# Editing a minibinder against human BTBD19

The target is human BTB/POZ domain-containing protein 19 (BTBD19): MEPLGLVVHGKAEPFSAALRSLVNNPRYSDVCFVVGQERQEVFAHRCLLACRCNFFQRLLGTEPGPGVPSPVVLSTVPTEAFLAVLEFLYTNSVKLYRHSVLEVLTAAVEYGLEELRELCLQFVVKVLDVDLVCEALQVAVTFGLGQLQERCVAFIEAHSQEALRTRGFLELSAAALLPLLRSDKLCVDEAELVRAARSWARVGAAVLERPVAEVAAPVVKELRLALLAPAELSALEEQNRQEPLIPVEQIVEAWKCHALRRGDEARGAPCRRRRGTLPREHHRFLDLSFK

The starting design is an 81-residue minibinder: SKTVMIRIFAWRHSPEEIIRYAWEEAREYAEEGYEVFILIYGGTEEELRRILEALKELLEKAGLKVRVEVEDGYIWIEARE

Folding the sequences together gives this model.
């Protein structure tokens, strides 16, 4: 017969509190991170990082030298997010906040911390709002977080006009913008969507120092120009002469749809009305081809 | 030893800008004795391949030992003496 033993447990909170006291504590530390644009020093303990995180095992290498903590520079990660990661690694718990959770999520993905990633995803979904959703979408697209992407797109579909006016929208990558422009469920008039796309492309052009048309090229085919009223399409042509956004061929196809009174997708441009929008008088000929 | 991690989001920069920035930062830190890690997220497969090939060549010409990993949606580059 095997000897019987009994596993006994001490109180969890004093244990966690003792480990929490070591977060960013130079006592017993053997690594010093220099984090963020402020280059703030954060002290840490290699044994805790390496045993809890394969990323840090790789990053810190095999053995530290004796003596003073070795410097490790982590460009661009915010100090608040890095400290949250350390707290999780030391104590298996962390308090999440709306203002920092996307940066903590980013770090969790980068560091391969699957449990922290899932906890952050649950929190992001819970606190999602108009002012957060586009940044959350960008994170989801960047790191292939399909469930978060679906939730962000659905949220934007339900709050389309508000979301398109946010700074987060203007900062989306083309890859993150494409799922939105492809959506039949987007509740925004197409003329307003064209204006939003131009604003987006202008911000990208300023940042990248490239022409607006070049920035917009990956996404402009998703704009459904046949849905514009003739006056709106004429105004677009004038704007396009002053600041090119959309290839002339695409505008020509929209005019052909109006001239021939056909909304058939076989003519190369999507003609389907966004489901959240009200029908307009010039749409009635387009809707005849829908079915 | 000293370590630096350089993180770049590719969709806000041209491949040429990414290569130049990552190379200049990596060279500067390597001259100071750092082991250098470069993480690049986003971009098309073609853009990432172009960036990887250019950075690997530059780092190897500088006499650094380079190890590369390509994962879904990012590049990991290690450069050490």
């Amino acid at each position: 017969m095997e000897p019987l033993g009994l596993v006994v447990h001490g109180k969890a909170e004093p244990f966690s509190a003792a480990l929490r006291s070591l977060v960013n504590n130079p006592r017993y530390s053997d690594v010093c991170f220099v984090v963020g644009q402020e280059r703030q020093e954060v002290f840490a303990h290699r044994c805790l990082l390496a045993c809890r995180c394969n990323f840090f095992q790789r990053l810190l290498g095999t053995e530290p030298g004796p003596g003073v903590p070795s410097p490790v520079v982590l460009s661009t990660v915010p100090t608040e997010a890095f400290l949250a990661v350390l707290e999780f690694l030391y104590t298996n718990s962390v308090k999440l906040y709306r203002h920092s959770v996307l940066e903590v999520l980013t770090a969790a993905v980068e560091y391969g911390l699957e449990e922290l990633r899932e906890l952050c995803l649950q929190f992001v979904v819970k606190v999602l709002d108009v002012d957060l959703v586009c940044e959350a979408l960008q994170v989801a697209v960047t790191f292939g977080l399909g469930q978060l992407q679906e939730r962000c797109v659905a949220f934007i579909e339900a709050h389309s006009q508000e979301a398109l006016r946010t700074r987060g929208f203007l900062e989306l990558s083309a890859a993150a913008l494409l799922p939105l422009l492809r959506s039949d469920k987007l509740c925004v008039d197409e003329a307003e969507l064209v204006r939003a796309a131009r604003s987006w492309a202008r911000v990208g052009a300023a940042v990248l120092e490239r022409p607006v048309a070049e920035v917009a090229a990956p996404v402009v085919k998703e704009l459904r120009l046949a849905l514009l009223a003739p006056a709106e399409l004429s105004a677009l042509e004038e704007q396009n002469r002053q600041e090119p956004l959309i290839p002339v061929e695409q505008i020509v196809e929209a005019w052909k749809c109006h001239a021939l009174r056909r909304g058939d997708e076989a003519r190369g441009a999507p003609c389907r009305r966004r489901r959240g929008t009200l029908p307009r008088e010039h749409h009635r000929f387009l809707d005849l081809s829908f079915k | 030893s000293k370590t630096v991690m350089i993180r770049i989001f590719a969709w806000r920069h041209s491949p040429e800008e990414i290569i130049r920035y990552a190379w200049e930062e990596a060279r500067e830190y390597a001259e100071e004795g750092y082991e250098v890690f470069i993480l690049i997220y986003g971009g098309t497969e073609e853009e990432l391949r172009r960036i990887l090939e250019a950075l690997k060549e530059l780092l190897e010409k500088a006499g650094l030992k380079v190890r590369v990993e390509v994962e879904d949606g990012y590049i990991w580059i290690e450069a050490r003496e």

The binder's first strand pairs with the target strand around Val73 through backbone hydrogen bonds. On one side, the binder's sheet covers the target's hydrophobic Phe55 and Leu59 and positively charged Arg58. On the other, the binder reaches the target's Glu110, Thr142 and Phe143.

All structures and binding outcomes here are predictions from a computer model of the interface, not measurements. Each design is made from, and compared with, the best one so far, called the reference.

## 1. Y29W

Y29W, in the first helix, ranks worse than the starting design. Binder Tyr29 rests against target Val73 and hydrogen-bonds to target Arg39. Tryptophan keeps the hydrophobic contact but loses the hydrogen bond, suggesting that the tyrosine hydroxyl is worth more here than a larger ring. Tyr29 stays.

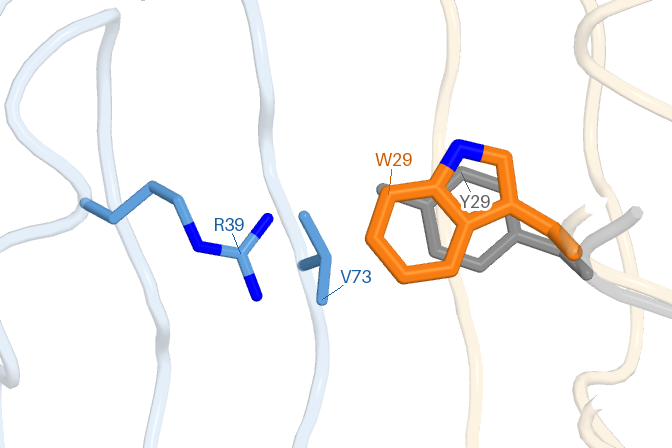
Y29W beside target Arg39 and Val73, with the old side chain gray, the new one orange and the target's residues blue. The close-ups each come from a single predicted structure, whose polar contacts are dashed; the discussion ignores those that don't recur across predictions.

## 2. F37W

With F37W, in the second strand, computed binding goes up sharply. Binder Phe37 lies against target Leu59, whereas tryptophan also reaches target Phe55 and Arg58. The broader indole probably covers this patch more fully, offering a flat face to both hydrophobic side chains and arginine. Although binder Thr3 loses contact with target Val72, this design becomes the reference.

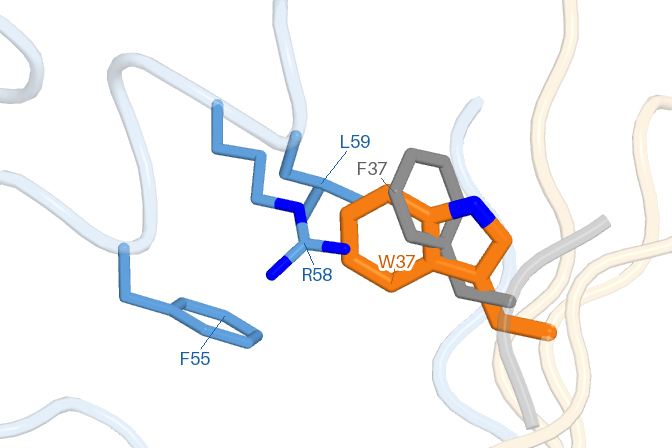
F37W with target Phe55, Arg58 and Leu59.

## 3. E78K

The fourth-strand edit E78K is computed to be unfavorable. Binder Glu78 forms a salt bridge with target Arg58, and lysine replaces that pairing with two neighboring positive charges. Binder Trp37 also loses contact with the arginine, so repulsion may disturb the surrounding packing. Glu78 is retained.

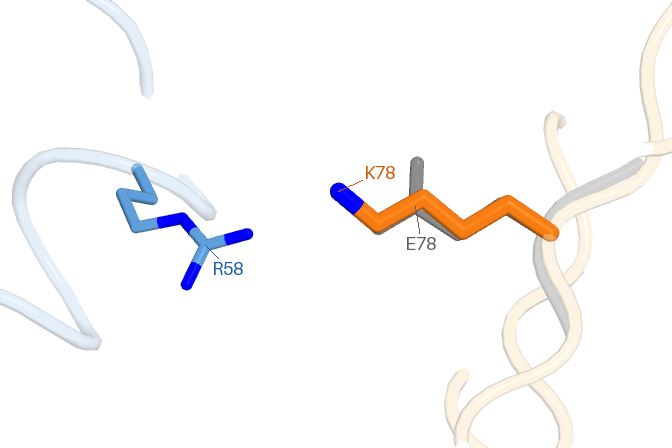
E78K next to target Arg58.

## 4. M5F and F9W

Combining M5F and F9W in the first strand gives a design that ranks slightly worse. Like methionine, binder Phe5 contacts target Phe55 and Leu74. Binder Trp9 settles against target Thr106, Thr142 and Phe143, a surface that phenylalanine only grazes. However, binder Arg7 loses its packing and a hydrogen bond with target Thr76, and binder Trp11 leaves target Thr142. These losses may offset the added coverage, and neither edit is kept.

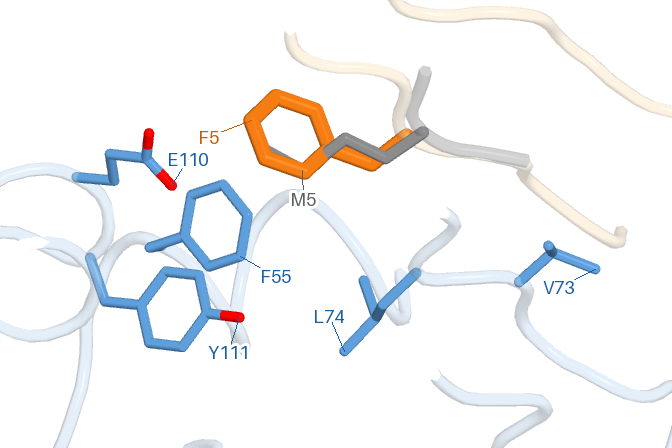
M5F among target Phe55, Val73, Leu74, Glu110 and Tyr111.

## 5. T3I, M5F and E47M

T3I and M5F in the first strand, with E47M in the second helix, leave computed binding about the same. Binder Ile3 contacts target Leu59 as threonine does, and Phe5 keeps methionine's partners. Met47 gives up the glutamate's salt bridge to target Arg210. The effects may be small or may cancel, and the reference stands.

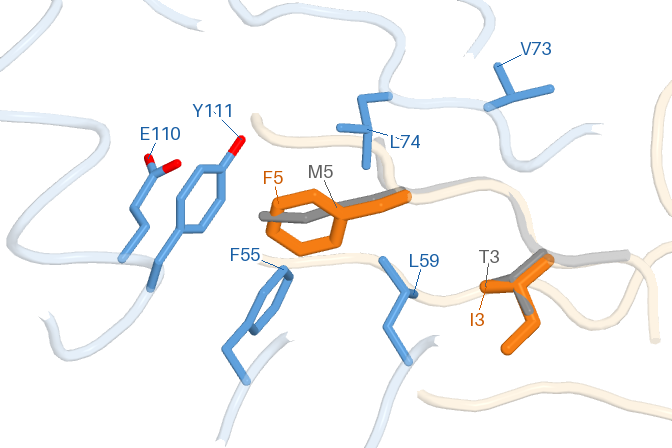
M5F and T3I with target Phe55, Leu59, Val73 and Leu74.

## 6. M5F and E17R

Pairing M5F with the first-helix edit E17R makes no clear difference to the ranking. Binder Glu17 only brushes target Val207, while arginine forms a salt bridge with target Glu209. Phe5 again preserves the existing contacts, but binder Arg7 and Tyr41 lose hydrogen bonds to target Thr76 and Glu110, respectively. A new charge pair need not bring a net gain, and both edits are set aside.

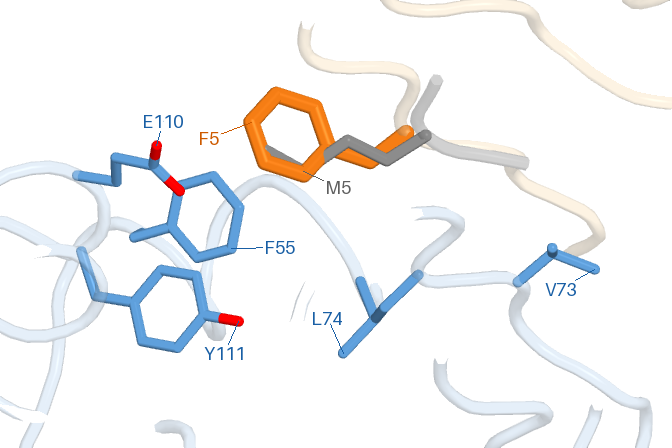
M5F near target Phe55, Leu74 and Glu110.

## 7. T3I, M5F, F9W and L39W

The design carrying T3I, M5F and F9W in the first strand and L39W in the second is expected to be a stronger binder. Binder Leu39 has no lasting target contact, but tryptophan reaches target Phe55 and Glu110. Binder Phe5 now adds target Leu59 and Val72 to its partners, Trp9 lies against target Thr142 and Phe143, and Ile3 gains a backbone hydrogen bond to target Pro71.

Together, the larger side chains seem to form a fuller hydrophobic surface, outweighing a lost salt bridge between binder Glu69 and target Arg58. Only L39W has not appeared before, but it may depend on its companions. All four edits enter the reference.

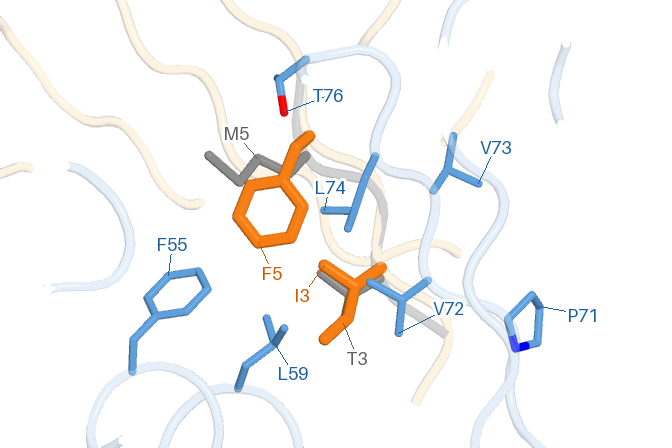
M5F and T3I against target Phe55, Leu59, Pro71, Val72 and Leu74.

## 8. F5L and L52F

Computed binding holds roughly steady with F5L in the first strand and L52F in the second helix. Binder Leu5 maintains strand pairing and contact with target Leu74, but no longer reaches target Phe55, Leu59 or Val72. Binder position 52 has no steady target partner with either side chain. Position 5 therefore appears to tolerate several hydrophobic shapes. The reference is unchanged.

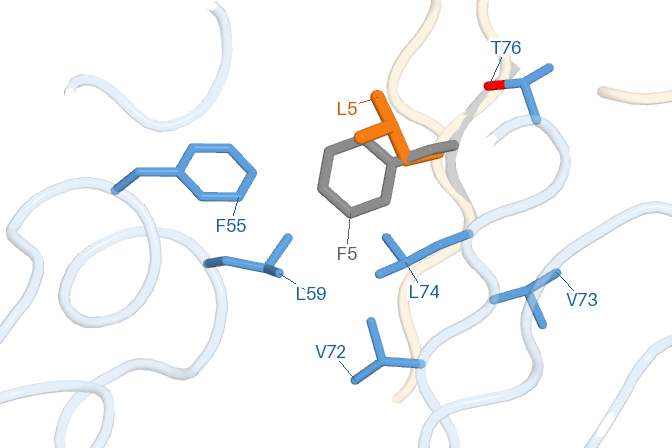
F5L with target Phe55, Leu59, Val72 and Leu74.

## 9. I3F and E47M

I3F and E47M together probably rank worse. Binder Phe3 adds contact with target Val72, while Met47 loses a glancing contact with target Arg210. Elsewhere, binder Trp37 separates from target Leu59, and binder Trp9 and Trp11 both leave target Thr142. The new ring may compete with Trp37 for room, though the two edits' effects cannot be separated. Neither is adopted.

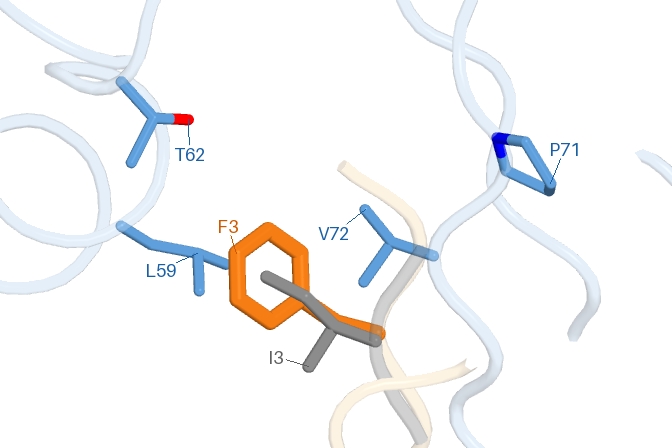
I3F beside target Leu59, Thr62, Pro71 and Val72.

## 10. I3F, E17R and W39R

The combination of I3F, E17R and W39R is computed to be about neutral. Binder Arg17 turns a like-charge approach to target Glu209 into a salt bridge, and Phe3 keeps isoleucine's contacts. Binder Arg39, however, gives up tryptophan's packing and only skims target Glu110, while binder Phe5 loses target Phe55, Leu59 and Val72. Better charge matching may balance poorer packing. The reference stays.

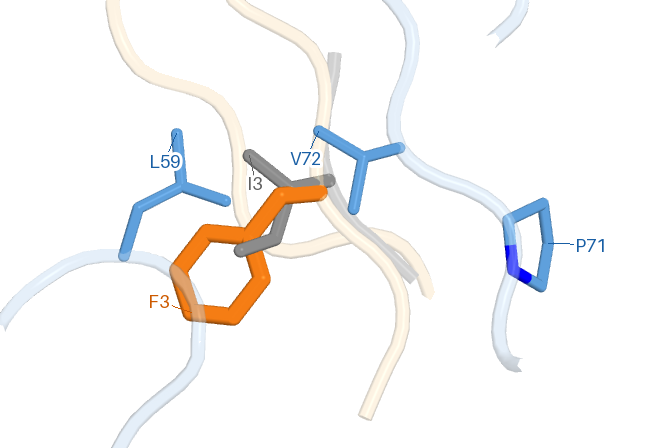
I3F near target Leu59, Pro71 and Val72.

## 11. E17R, E25Q and W39R

With E17R and E25Q in the first helix and W39R in the second strand, computed binding goes up slightly. Binder Arg17 again pairs with target Glu209. This time, binder Arg39 trades tryptophan's packing for a hydrogen bond to the backbone of target Glu110. Neither Glu25 nor Gln25 of the binder holds a target contact.

Each edit makes the binder's net charge more positive, which may suit these acidic target residues, but none can be credited alone. All three are carried forward.

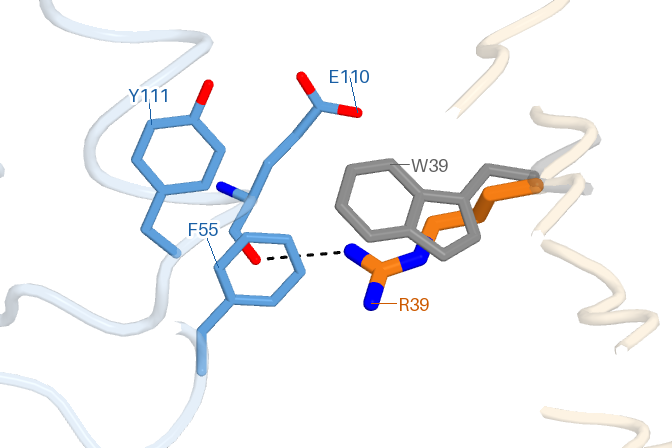
W39R with target Phe55, Glu110 and Tyr111.

## 12. E32R

E32R, in the first helix, ranks about level with the reference. Binder Glu32 has no persistent target contact, and arginine brings a positive charge near target Arg39. Binder Phe5 also loses contact with target Phe55. Both changes look unhelpful, so the contacts do not explain the neutral result. Glu32 remains.

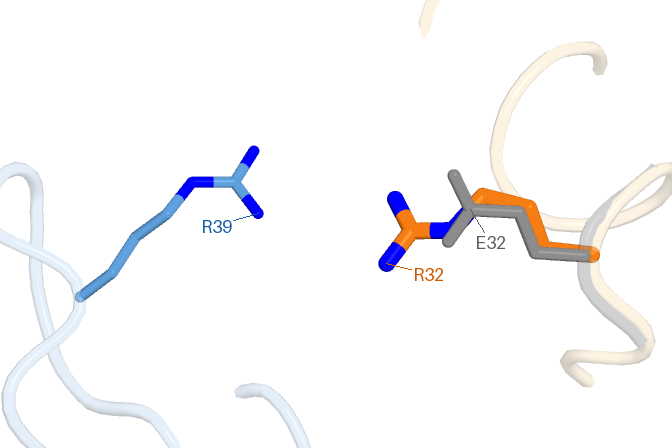
E32R near target Arg39.

## 13. W37F and R39H

The second-strand edits W37F and R39H are expected to give a weaker binder. Binder Trp37 rests on target Arg58 and Leu59, whereas phenylalanine scarcely reaches the leucine. Binder His39, shorter than arginine, loses the hydrogen bond to the backbone of target Glu110. The result agrees with design 2 on the value of tryptophan, although histidine may share the blame. Both edits are discarded.

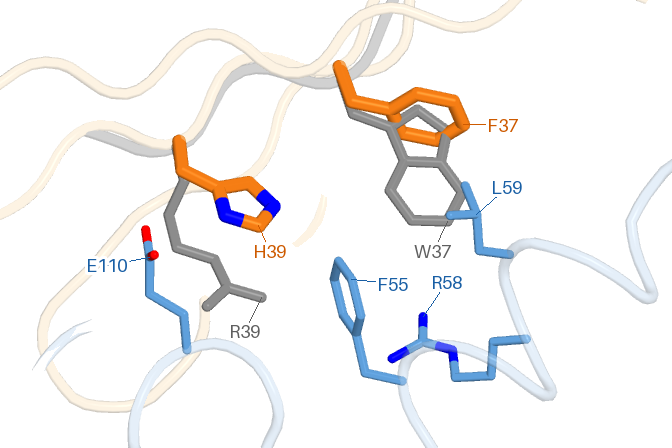
W37F and R39H with target Phe55, Arg58, Leu59 and Glu110.

## 14. I3F and Y21F

Little changes in computed binding when I3F joins the first-helix edit Y21F. Binder Phe3 keeps the contact with target Leu59 and adds a backbone hydrogen bond to target Pro71. Binder position 21 has no regular target contact before or after. Extra bulk at position 3 again brings no evident benefit, and the reference is retained.

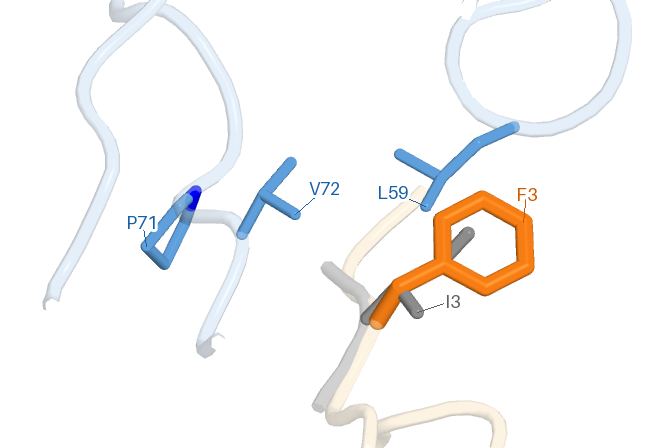
I3F alongside target Leu59, Pro71 and Val72.

## The final design

Design 11 is the best overall and ranks far better than the start, with a confidently predicted interface. It carries T3I, M5F, F9W, E17R, E25Q, F37W and L39R.

Its sequence is: SKIVFIRIWAWRHSPERIIRYAWEQAREYAEEGYEVWIRIYGGTEEELRRILEALKELLEKAGLKVRVEVEDGYIWIEARE

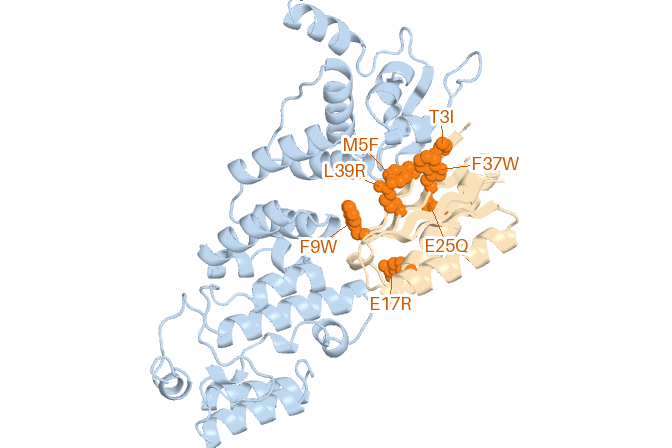
The final complex, with the target pale blue, the binder pale orange and the side chains that differ from the start as orange spheres.

## What this target wants from a binder

The predictions favor a binder that pairs its first strand with target Val73 and Ser75 and covers the neighboring hydrophobic surface. The clearest preference is for tryptophan at binder position 37, over target Arg58 and Leu59. Binder position 5 accepts several hydrophobic side chains, and position 3 appears to need nothing larger than isoleucine. Aromatic residues at binder positions 9, 11 and 41 cover the region around target Thr142, though Trp9 is supported only in combination.

Around this core, the predictions favor matched polar partners: binder Tyr29 with target Arg39, and binder Glu78 with target Arg58. Binder Arg7 and Tyr41 engage target Glu110 but remain untested by edits. Arginines at binder positions 17 and 39, facing target Glu209 and Glu110, have modest support as part of a group.

The changes to avoid are shrinking binder Trp37, placing a positive charge at position 78, and trading the hydrogen bond of Tyr29 for bulk.